Editing an antibody Fv against a DUF3143 protein

The target is a DUF3143 domain-containing protein from unclassified Pseudanabaena.

Target sequence: MHLPSSDTPLYNHPLPAIESWLQNQGCKQDKNNVSSWYVRRNGWEAEISMDIEEIRVRYINAIAGNKDIQRVFPYSLSRRDIEDAIFTGP

Starting Fv, numbered sequentially along each chain: VH: QVQLVQSGAEVKKPGASVKVSCKASGYTFTKYTHVWVRQAPGQGLEWMGDLFPSIGKAFYSENFKGRVTMTRDTSTSTVYMELSSLRSEDTAVYYCARLVLLYKYFDHWGQGTLVTVSS VL: DIQMTQSPSSLSASVGDRVTITCQASQDIYGSLSWYQQKPGKAPKLLIYYTDKLADGVPSRFSGSGSGQDYTLTISSLQPEDFATYYCLQNVFGTATFGQGTKLEIK

All structures and outcomes here reflect how a structure prediction model sees the interface, and none is a laboratory measurement.

What follows from Y to K at heavy position 32 together with I to E at heavy position 55? Heavy Y32, in CDR-H1, rests against target E53, while heavy I55, in CDR-H2, has no lasting contact.

Prediction: The mutant is superior to the start by the score, and both edits carry forward. Heavy K32 stays against target E53 and adds a salt bridge to it, although heavy K31 loses its bridge to target E54. Heavy E55 finds no steady partner. Charge pairing probably helps, but neither edit is tested alone.

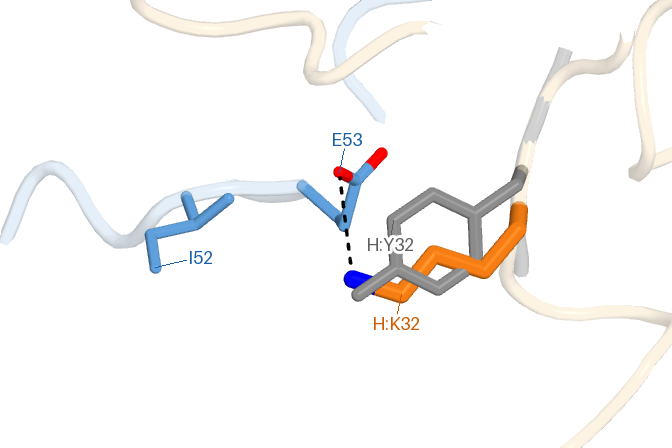
Y to K at heavy position 32, with the old side chain gray, the new one orange, and target I52 and E53 blue. These views use one predicted model apiece and draw its polar contacts as dashes; the text counts only contacts that most of the models share.

How does L to W at heavy position 102 fare alongside N to H at light position 91? Heavy L102, in CDR-H3, nestles against target M50, I52 and Y75 and shares a backbone hydrogen bond with I52. Light N91 has no steady contact.

Prediction: By the score, this is inferior to the best design so far. Heavy W102 also reaches target L15 but loses the backbone bond, and light H91 grazes target Y11 and N12. Either edit could be responsible.

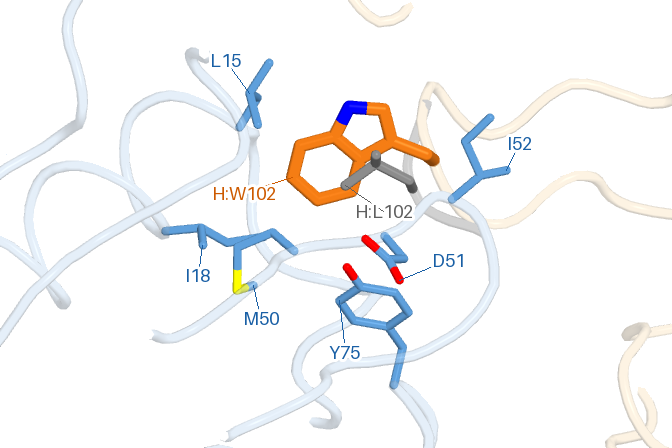
L to W at heavy position 102, among target L15, I18, M50, D51, I52 and Y75.

What about L to W at heavy position 102 alone, replacing the same leucine against target M50, I52 and Y75?

Prediction: It too is inferior. The tryptophan keeps the backbone bond and reaches target L15 and I18, but leaves Y75. Its broad ring may fit this hydrophobic patch less comfortably than leucine does.

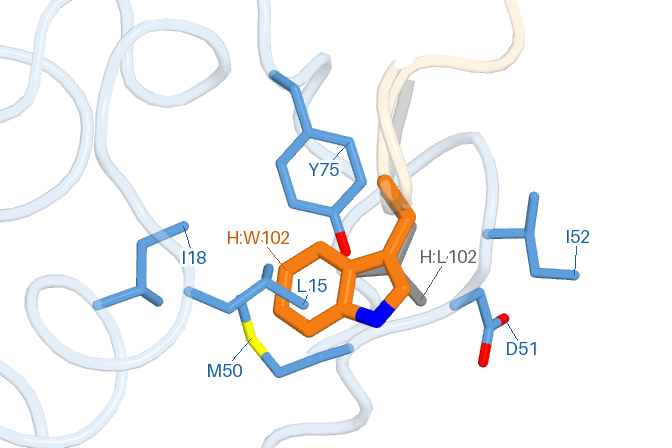
L to W at heavy position 102, near target L15, I18, M50, I52 and Y75.

How does L to R at heavy position 102 compare, putting a charge where leucine meets those same residues?

Prediction: The score marks it as far inferior. Heavy R102 retains the backbone bond, touches target S35 and hydrogen-bonds to the backbone of target M50, but gives up packing with M50 and Y75. A charge is probably costly in such nonpolar surroundings. Heavy K31 also comes near the like charge of target R56.

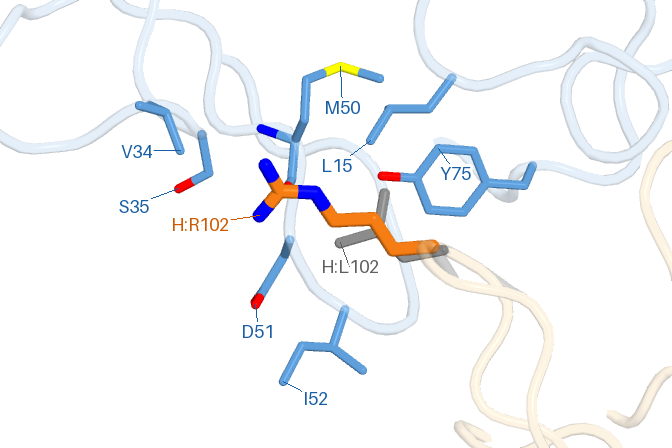
L to R at heavy position 102, near target S35, M50, I52 and Y75.

What happens when the heavy chain takes K to R at position 31, S to T at position 54 and L to P at position 101? Heavy K31 only brushes target E53 and E54, heavy S54 grazes target S76, and heavy L101 lies against target Y11 and Y75.

Prediction: This mutant is superior by the score and becomes the best design so far. Heavy R31 forms a salt bridge with target E54, heavy T54 hydrogen-bonds to target S76, and heavy P101 meets target Y11, E53 and Y75. Arginine's reach and proline's stiffening of CDR-H3 may both help, though the credit cannot be divided.

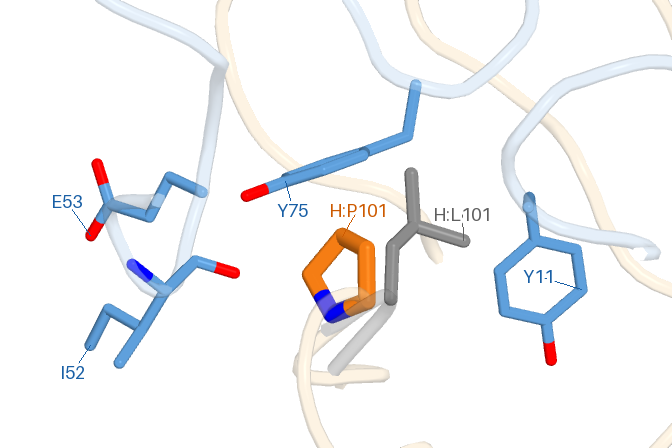
L to P at heavy position 101, beside target Y11, I52, E53 and Y75.

What comes of combining P to R at heavy position 101, Y to F at light position 30 and Y to V at light position 50? The proline touches target Y11, E53 and Y75, light Y30 covers target M1, P14 and P16, and light Y50 meets target L15.

Prediction: The combination is far inferior. The Fv cannot be placed on the target with confidence, so there are no reliable contacts to show which edit is to blame.

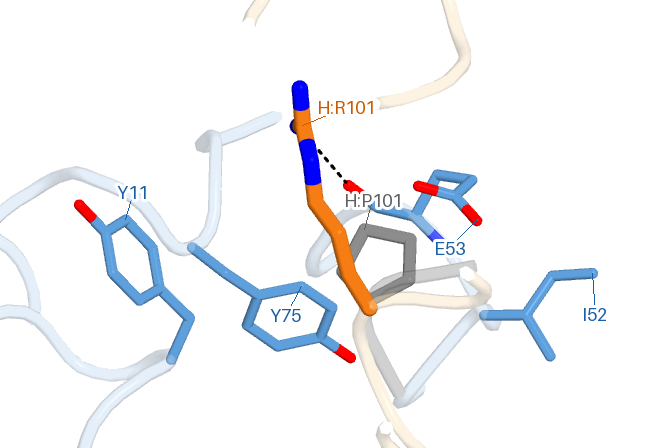
P to R at heavy position 101, with target Y11, I52, E53 and Y75.

With proline now next door, what does L to W at heavy position 102 do? Here the leucine contacts target M50, D51 and I52.

Prediction: In this setting, tryptophan is far inferior by the score. It holds the backbone bond and spreads across target L15, I18, M50, I52 and Y75, yet heavy L99 leaves target Y11 and light Y30 leaves target P16. The extra bulk seems to disturb the surrounding fit.

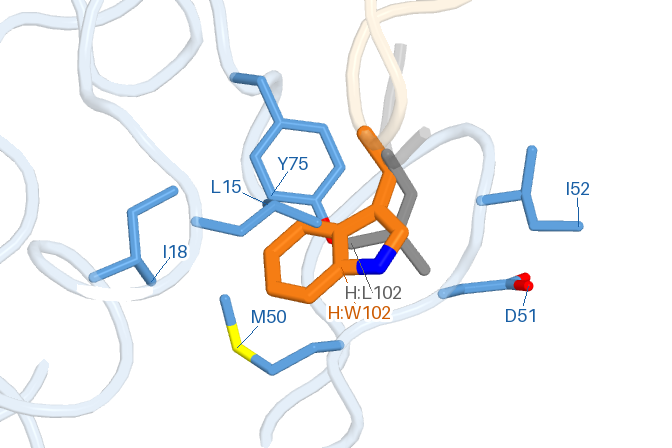
L to W at heavy position 102, with target L15, I18, M50, D51, I52 and Y75.

Does L to I at heavy position 99 matter, where the CDR-H3 leucine leans on target Y11?

Prediction: The mutant is inferior. Heavy I99 still touches target Y11, and heavy D50 gains a hydrogen bond to that tyrosine, but heavy L102 parts from target D51. Branching nearer the backbone may shift the loop, though the contacts offer no clear explanation.

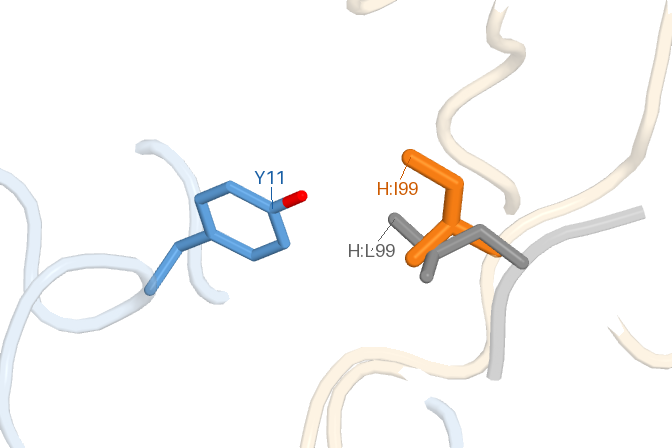
L to I at heavy position 99, beside target Y11.

What is the effect of T to L at heavy position 54, whose threonine hydrogen-bonds to target S76?

Prediction: The two are about level by the score, and threonine stays. Heavy L54 makes no steady contact, while other contacts come and go. The bond to target S76 appears dispensable, or its loss is offset elsewhere.

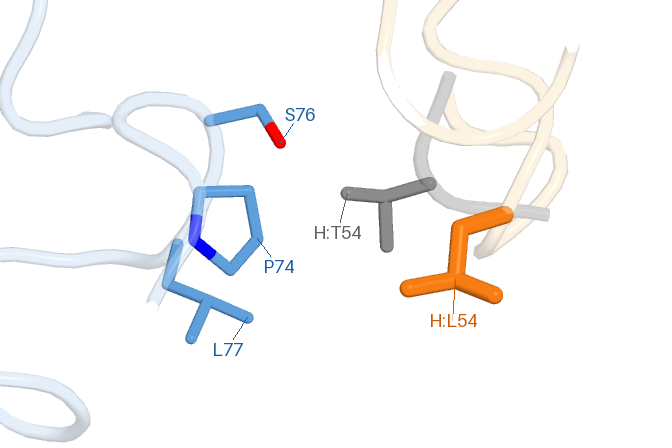
T to L at heavy position 54, near target P74, S76 and L77.

How does K to R at heavy position 104 turn out? This CDR-H3 lysine lies along target Y11 and hydrogen-bonds to the backbone of target Y11 and H13.

Prediction: Although the charge is conserved, the mutant is far inferior. Heavy R104 holds target Y11 but loses the bond to H13, and heavy Y103 moves from target L15 to I52. Lysine's compact tip probably fits between the backbone carbonyls in a way that arginine's wide, flat group cannot.

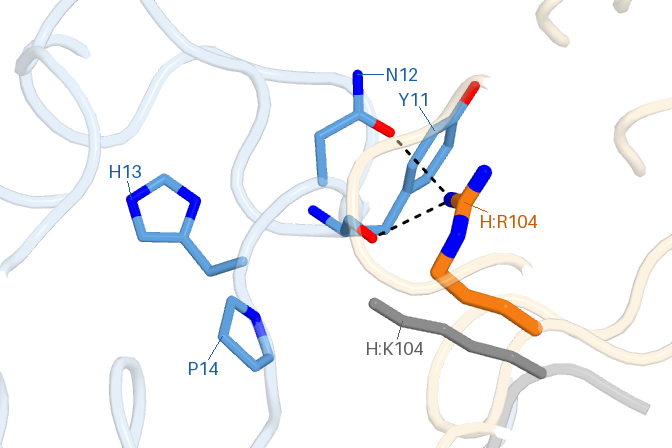
K to R at heavy position 104, beside target Y11, N12, H13 and P14.

What does D to S at heavy position 107 bring? This aspartate, at the base of CDR-H3, has no steady target contact.

Prediction: By the score it is superior, and the edit is kept. Heavy S107 makes no steady contact either, but heavy R98 gains a salt bridge to target E53. Removing a nearby negative charge plausibly frees that arginine to pair with the target.

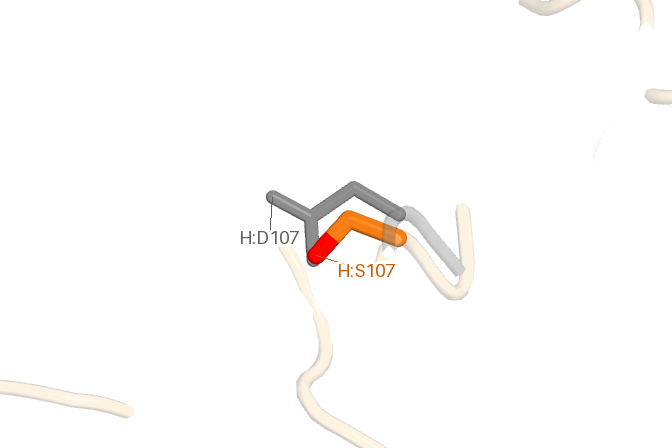
D to S at heavy position 107, with no target residue close enough to draw.

How does D to E at heavy position 50 fare, lengthening a CDR-H2 side chain that just brushes target Y11?

Prediction: It is inferior to the best design so far. Heavy E50 only grazes target Y11 and N12, and among other shifts heavy L102 loses target M50 and D51. The longer acid may unsettle CDR-H3 without earning a firm contact itself.

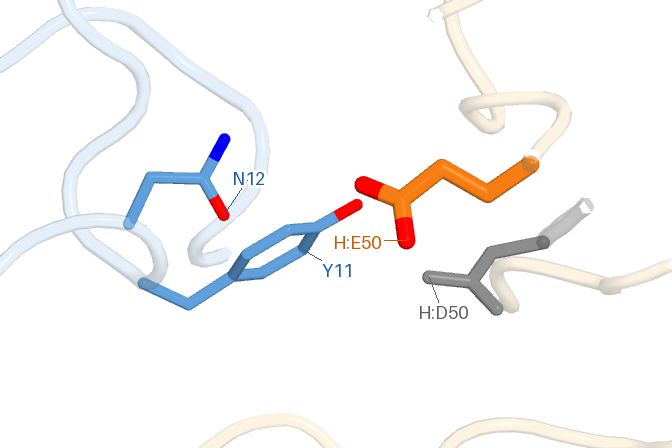
D to E at heavy position 50, near target Y11 and N12.

What results from R to K at heavy position 31 plus V to Y at light position 92? The arginine forms a salt bridge with target E54, and the CDR-L3 valine sits against target P14.

Prediction: The pair is far inferior by the score. Heavy K31 loses the bridge, while light Y92 still meets target P14. Heavy L99 and P101 both slip off target Y11. The lost charge pair, the bulkier ring or both could be the cause.

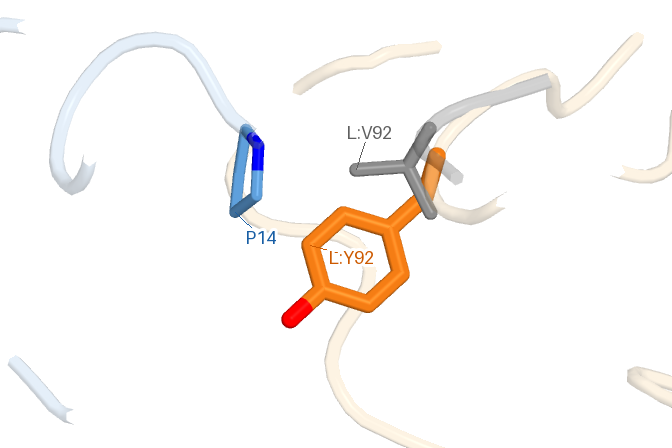
V to Y at light position 92, beside target P14.

What about L to N at heavy position 102 with F to H at light position 93? The leucine touches target M50, D51, I52 and Y75, and the phenylalanine rests on target P14.

Prediction: This mutant comes out inferior. Heavy N102 keeps the backbone bond but loses target M50, and light H93 remains on target P14. Both edits make a hydrophobic contact more polar, a likely cost that cannot be assigned to either alone.

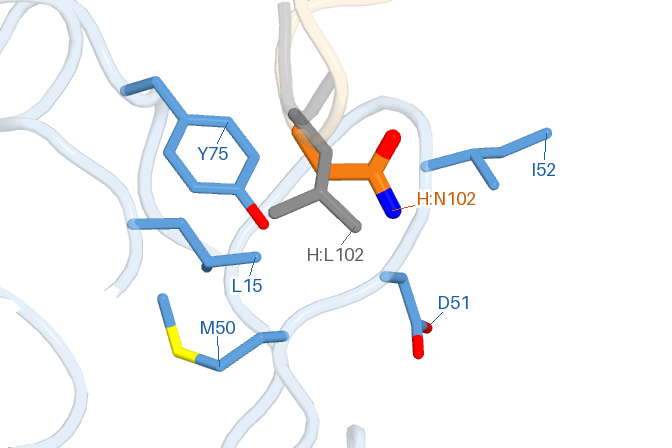
L to N at heavy position 102, among target L15, M50, D51, I52 and Y75.

What happens with K to G at heavy position 104, removing the side chain that bonds to the backbone of target Y11 and H13?

Prediction: By the score, glycine is far inferior. It makes no steady contact, heavy P101 leaves target Y11, and heavy Y103 leaves target L15. New hydrogen bonds elsewhere do not compensate, suggesting that the lysine anchors the loop.

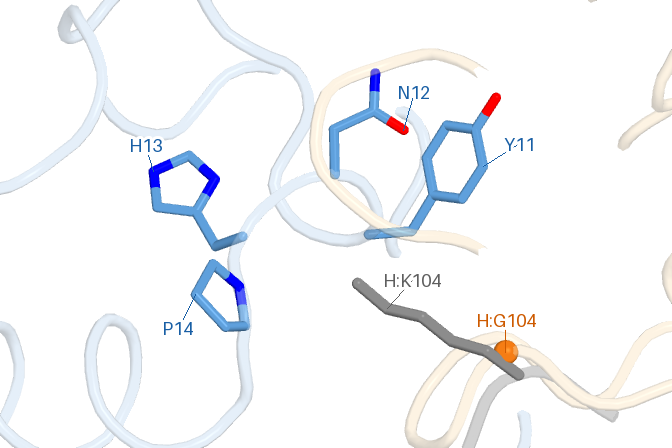
K to G at heavy position 104, beside target Y11, N12, H13 and P14.

The best design overall is far superior to the start by the score, and its interface is predicted with confidence. Its edits are all in the heavy chain: K to R at position 31, Y to K at 32, S to T at 54, I to E at 55, L to P at 101 and D to S at 107.

Final sequence: VH: QVQLVQSGAEVKKPGASVKVSCKASGYTFTRKTHVWVRQAPGQGLEWMGDLFPTEGKAFYSENFKGRVTMTRDTSTSTVYMELSSLRSEDTAVYYCARLVPLYKYFSHWGQGTLVTVSS VL: DIQMTQSPSSLSASVGDRVTITCQASQDIYGSLSWYQQKPGKAPKLLIYYTDKLADGVPSRFSGSGSGQDYTLTISSLQPEDFATYYCLQNVFGTATFGQGTKLEIK

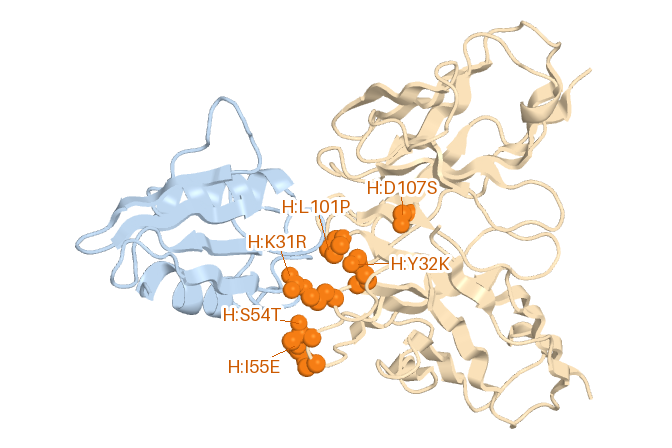
The final complex, with the target pale blue, the binder pale orange and side chains that differ from the start as orange spheres.

The predictions favor an interface centered on CDR-H3. Heavy 102 suits a medium hydrophobic side chain, leucine, against target M50, I52 and Y75, with its backbone bonded to I52. Heavy 104 suits lysine, reaching the backbone of target Y11 and H13, while heavy L99 and P101 cover target Y11. Positive residues at heavy 31, 32 and 98 complement target E53 and E54, preferably without an aspartate at heavy 107. Light Y30, Y50, V92 and F93 supply aromatic and nonpolar cover for target P14, L15 and P16, though none is tested alone. The predictions discourage bulk or positive charge at heavy 102, arginine or glycine at heavy 104, and even the conservative choices of isoleucine at heavy 99 and glutamate at heavy 50.